Side-chain replacements in a nanobody against a MoaF-like domain

The site on this MoaF-like domain-containing protein from Pseudonocardiaceae poses a problem of mixed chemistry. Its strands expose threonines and valines among acidic and basic residues, so a binder must cover small nonpolar patches while accommodating nearby charges. All structures and outcomes here come from computational prediction, and none has been confirmed by experiment.

Target sequence: MAAQLVGKTFAADLGPLQVRCTYESATRMTFVVTSGAGMTADGHTETVDVEIVEIRPQVYLVSWQEADGATVVHVEDLAASTLQSIVTLDGRLHRLTGTIKEI

Starting nanobody sequence: QVQLVESGGGLVQAGGSLRLSCAASGFTVSSYNMHWYRQAPGKEREWVAAILAVGGVTHYADSVKGRFTISRDNAKNTVYLQMNSLKPEDTAVYYCNVANYPRRRILLDYWGQGTQVTVSS

Residues are numbered sequentially along each chain. Every replacement is in the binder and is made on the running best, initially the starting nanobody.

The first trial combines p.Val54Asn and p.His59Leu in CDR2. Val54 rests on target Thr22 and Glu24, and His59 on target Arg20 and Val32. The variant is predicted to be a severely compromised binder and is dropped. It finds no reliable binding arrangement, and the two effects cannot be separated.

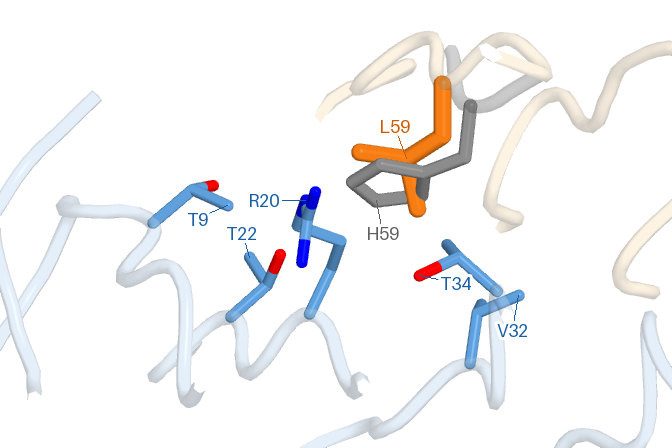
Replacement p.His59Leu near target Arg20, Val32 and Thr34, with the old side chain gray, the new one orange and target residues blue. These views use one predicted model apiece and draw its polar contacts as dashes; a bond that most other predictions lack is treated as absent in the text.

Next, p.Leu52Ala shortens a CDR2 side chain that covers target Thr30 and Val32. It appears in the model to weaken binding greatly and is discarded. No dependable complex emerges, probably because a methyl group leaves this nonpolar patch uncovered.

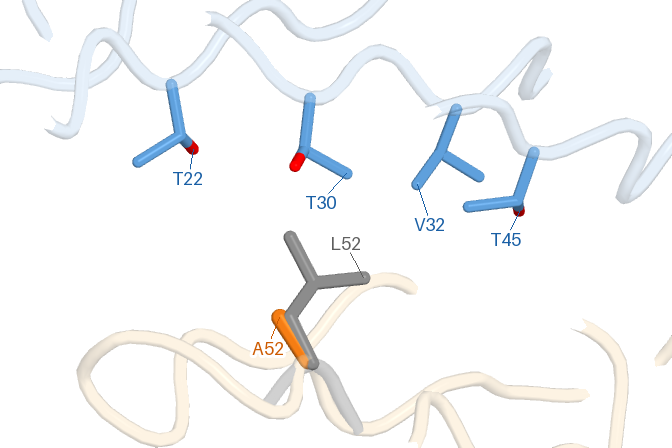
Replacement p.Leu52Ala, laid onto the earlier design's pose, near target Thr30 and Val32.

The same leucine undergoes p.Leu52Trp, alongside p.Tyr101Lys in CDR3, where the tyrosine lies against target His44 and Glu46. The predicted hold on the target loosens sharply, and neither is kept. The binder's placement becomes uncertain; the bulky indole, the loss of the tyrosine ring or both could be responsible.

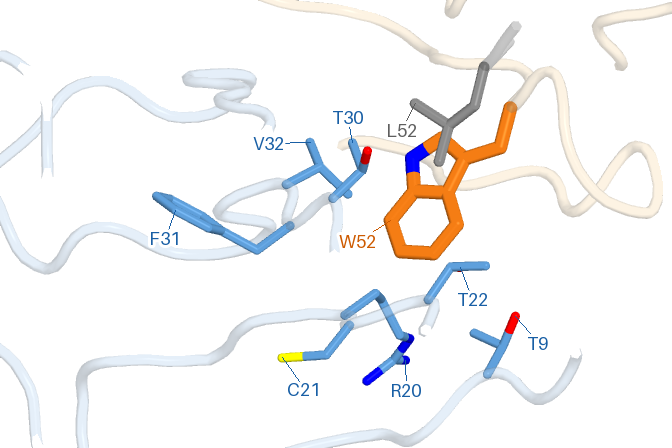
Replacement p.Leu52Trp near target Thr22, Thr30 and Val32.

In CDR3, p.Arg103Phe replaces an arginine that forms a salt bridge with target Asp49 but also sits near the like charge of target Arg28. Predicted affinity is much worse, so arginine stays. The model cannot dock the variant convincingly, suggesting that the salt bridge outweighs any repulsion.

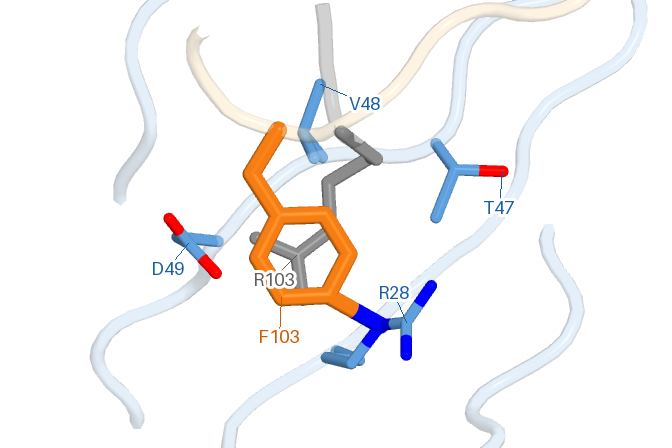
Replacement p.Arg103Phe near target Arg28, Thr47 and Asp49.

The following trial pairs p.Gly55Asn in CDR2 with p.Pro102Tyr in CDR3, where neither original residue touches the target consistently. The variant behaves computationally as an improved binder and becomes the running best. Asn55 makes no lasting contact, whereas Tyr102 lies against target Arg28 and Thr47 and hydrogen-bonds to target Asp49. Binder Tyr101 gains a backbone-to-backbone hydrogen bond with target Thr47, and binder Arg103 settles against Asp49. The contacts point to the tyrosine, although this trial does not isolate it.

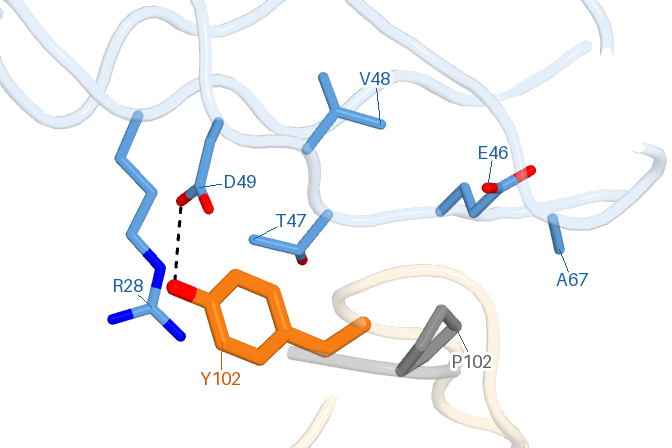
Replacement p.Pro102Tyr near target Arg28, Thr47 and Asp49.

Replacement p.Tyr102Lys exchanges that ring, with its contacts to target Arg28, Thr47 and Asp49, for a flexible cation. It appears to compromise predicted binding and is set aside. Lys102 finds no stable partner, and the neighboring gains at binder positions 101 and 103 disappear. Lysine probably lacks the ring's flat surface and may be repelled by target Arg28.

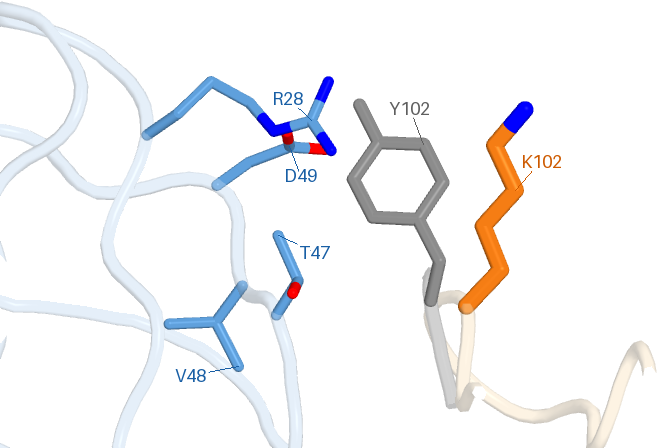
Replacement p.Tyr102Lys near target Arg28, Thr47 and Asp49.

Another trial joins p.Asn33His, at a CDR1 residue touching target Thr45, with p.Tyr102Phe, which removes the hydroxyl from the ring beside target Arg28 and Asp49. The modelled hold loosens, and the running best stands. His33 adds contact with target Thr30 and a hydrogen bond to target Thr47, while Phe102 retains only Thr47. The hydroxyl may matter, but the histidine could also contribute to the decline.

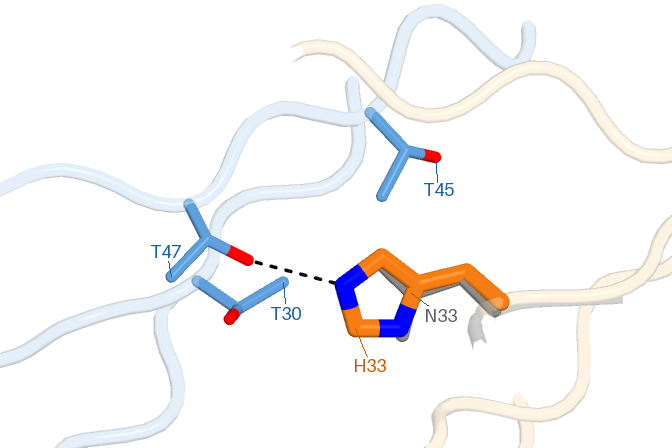
Replacement p.Asn33His near target Thr30, Thr45 and Thr47.

In CDR2, p.Ala50Val enlarges a residue with no regular target contact. Predicted affinity improves, and the replacement is carried forward. Val50 reaches target Val32, although binder His35 loses its hydrogen bond to target Thr45. The added nonpolar contact plausibly more than repays that loss.

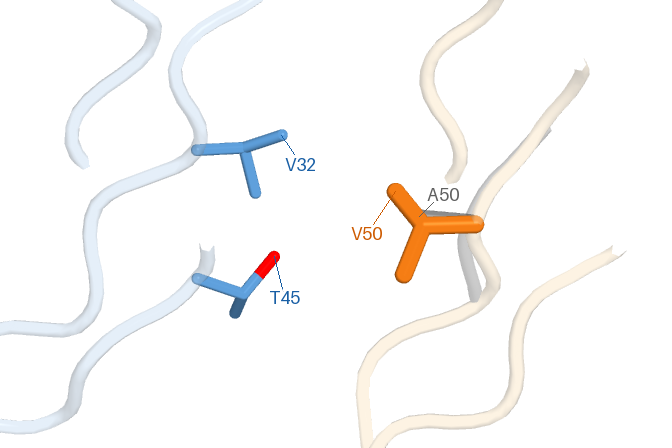
Replacement p.Ala50Val near target Val32 and Thr45.

Replacements p.Leu52Ile and p.Tyr102Gln together alter the leucine over target Thr30 and Val32 and the tyrosine over target Arg28 and Thr47. The variant is modelled as a far poorer binder and is dropped. Ile52 keeps both partners, but Gln102 only grazes Thr47. Binder Val54 also leaves target Thr22, and binder Tyr101 leaves target His44 and Glu46, so the disturbance spans both loops.

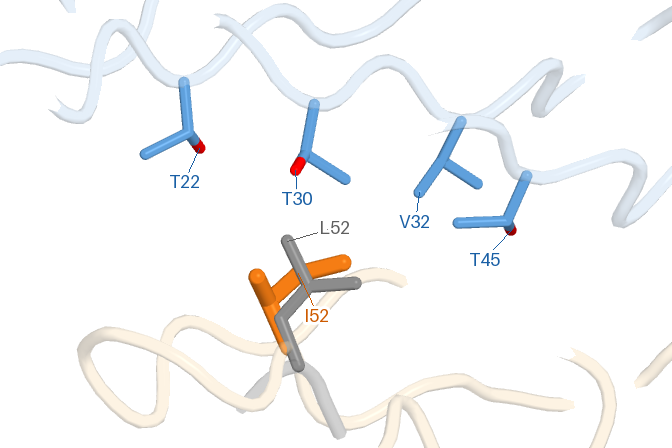
Replacement p.Leu52Ile near target Thr22, Thr30 and Val32.

Tested alone, p.Val54Asn puts an amide in place of the valine on target Thr22 and Glu24. It appears to reduce predicted binding, and valine is retained. Asn54 makes no persistent contact, and binder Leu52 slips off target Val32. The nonpolar valine probably suits the threonine methyl group and helps seat the loop.

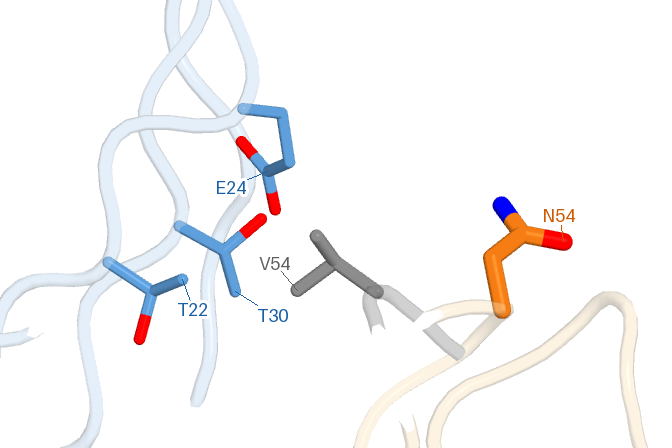
Replacement p.Val54Asn near target Thr22, Glu24 and Thr30.

Also tested alone, p.Leu52Ile moves the branch point of the side chain covering target Thr30 and Val32. The computed hold loosens greatly, so leucine stays. Ile52 touches only Thr30, and binder Val54 again loses target Thr22. Since both alanine and an isomer of leucine fare badly, the position seems to require a particular shape as well as nonpolar bulk.

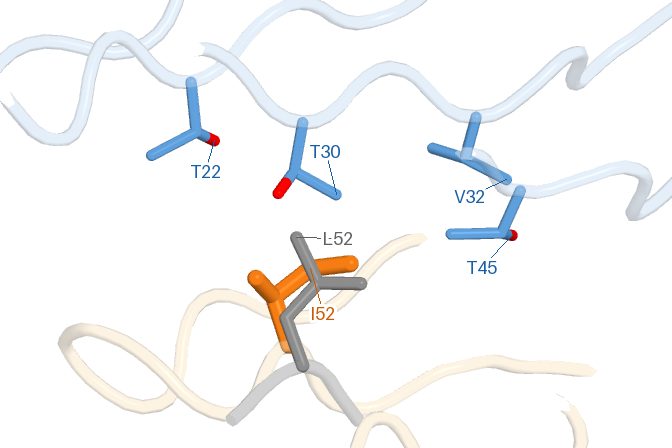
Replacement p.Leu52Ile near target Thr30, Val32 and Thr45.

Replacement p.Tyr101Ile changes the CDR3 residue that contacts target His44 and Glu46 and bonds through its backbone to target Thr47. Predicted affinity improves, giving a new running best. Ile101 gives up His44 but keeps Glu46 and the backbone bond. Binder Arg104 now meets target Gln65 and hydrogen-bonds to the backbone of target Glu66, while binder Asn33 leaves target Thr45. Isoleucine favors an extended backbone, which may help CDR3 align with the target strand.

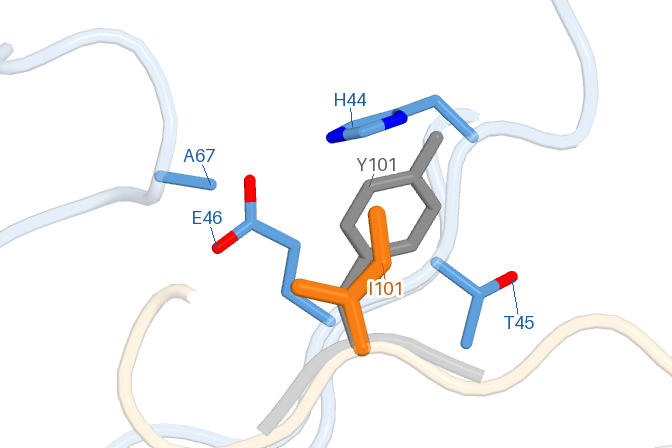
Replacement p.Tyr101Ile near target His44, Thr45 and Glu46.

The next trial combines p.His35Ser, at a CDR1 residue that only brushes target Gly43 and Thr45, with p.Ile101Asn, at the residue on target Glu46 and Thr47. The variant is expected to be a compromised binder and is not kept. Neither new residue holds a contact. Binder Arg103 loses a backbone bond to target Thr47, and binder Arg104 loses target Gln65 and Glu66. Regained contacts, from binder Asn33 to target Thr45 and binder Tyr102 to target Asp49, evidently do not compensate. The losses suggest position 101, without excluding position 35.

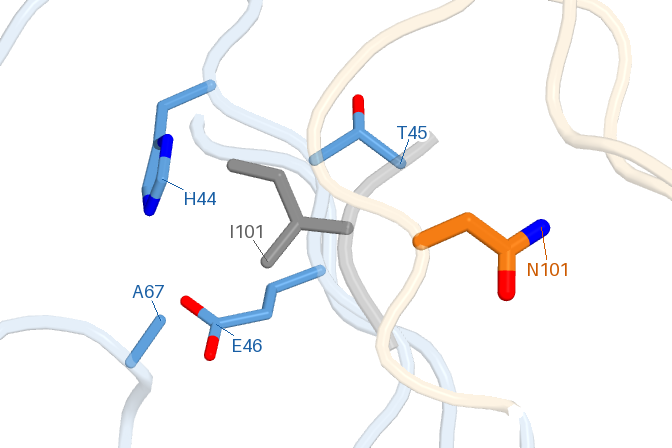
Replacement p.Ile101Asn near target His44, Thr45 and Glu46.

Replacements p.Ile101Ser and p.Tyr102Pro remove the isoleucine on target Glu46 and the tyrosine, which now lies on target Thr47 and hydrogen-bonds to target Arg28. Together they appear to weaken modelled binding severely and are discarded. Both positions disengage, binder Arg103 loses its backbone bond and its packing against target Asp49, and binder Arg104 loses its packing against target Gln65. Much of CDR3 seems to lose its seating.

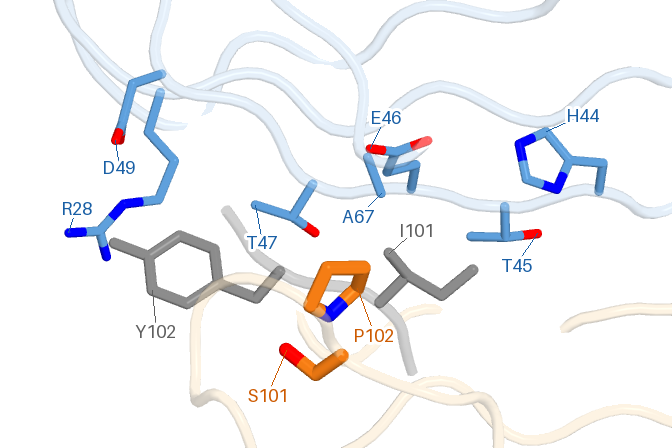
Replacements p.Tyr102Pro and p.Ile101Ser near target Arg28, Glu46, Thr47 and Asp49.

On its own, p.Tyr102Pro restores the starting residue in place of the ring on target Arg28 and Thr47. The predicted hold loosens sharply, and tyrosine stays. Pro102 makes no sustained contact, binder Ile101 leaves target Glu46, and the backbone bonds from binder positions 101 and 103 to target Thr47 vanish. Proline probably both removes the ring's support and restricts the backbone needed for strand pairing.

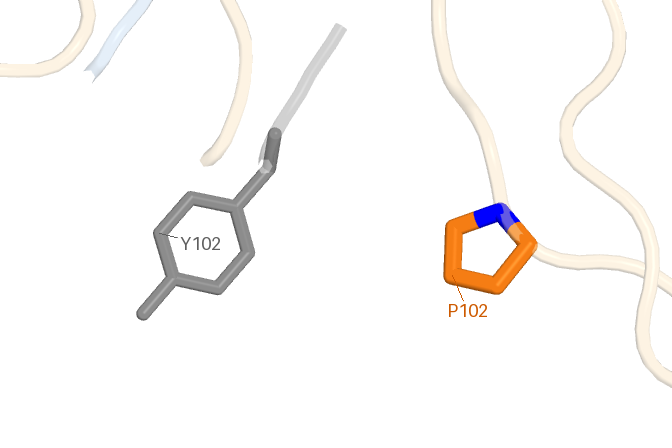
Replacement p.Tyr102Pro, with the old binder laid onto the new pose and no target residue drawn.

Replacement p.His59Tyr enlarges the CDR2 ring that rests on target Arg20 and Val32. Predicted affinity is much worse, and histidine is retained. Tyr59 keeps both partners and adds target Thr34, so the contacts do not explain the decline.

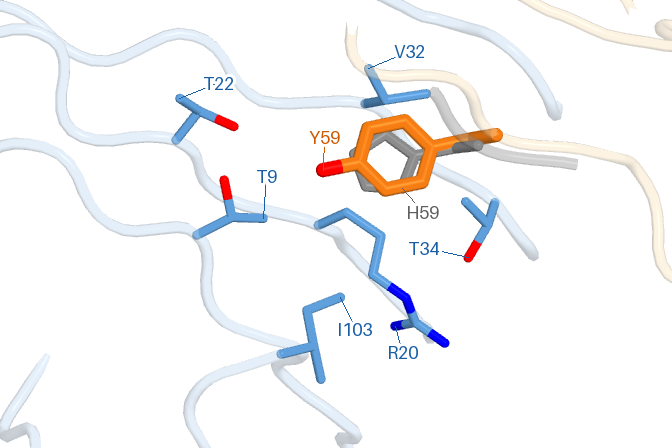
Replacement p.His59Tyr near target Arg20, Val32 and Thr34.

The best design overall carries p.Ala50Val, p.Gly55Asn, p.Tyr101Ile and p.Pro102Tyr. It is predicted to bind far better than the starting nanobody, with a confidently modelled interface.

Final sequence: QVQLVESGGGLVQAGGSLRLSCAASGFTVSSYNMHWYRQAPGKEREWVAVILAVNGVTHYADSVKGRFTISRDNAKNTVYLQMNSLKPEDTAVYYCNVANIYRRRILLDYWGQGTQVTVSS

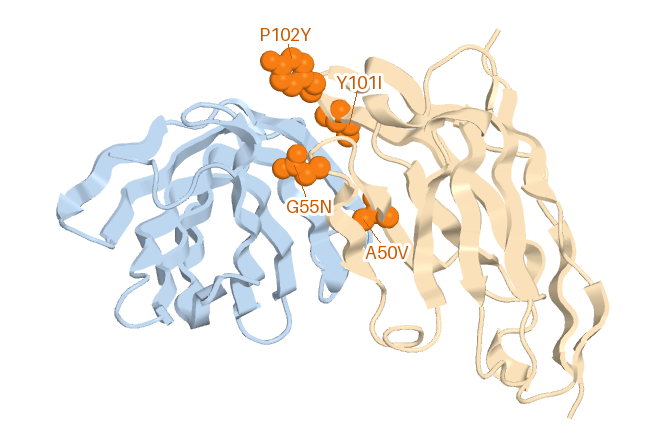
The whole final complex, with the target pale blue, the binder pale orange and side chains that differ from the start as orange spheres.

For this target, the predictions favor closely fitted coverage of the patch around its Thr22, Thr30 and Val32, supplied by binder Val50, Leu52 and Val54, with His59 beside target Arg20. Binder framework Trp47 also covers target Val32 and Thr34 but is untested. In CDR3, they favor backbone pairing with target Thr47, supported by nonpolar, branched Ile101 and by the tyrosine ring at 102 against target Arg28. Binder Arg103 supplies a positive charge for target Asp49, and binder Arg104, also untested, reaches target Gln65 through Ala67.

The predictions disfavor shrinking or rebranching binder Leu52, asparagine at 54, tyrosine at 59, lysine or proline at 102, and phenylalanine at 103. Polar replacements for Ile101 also look unfavorable, although they are seen only in combination with other changes.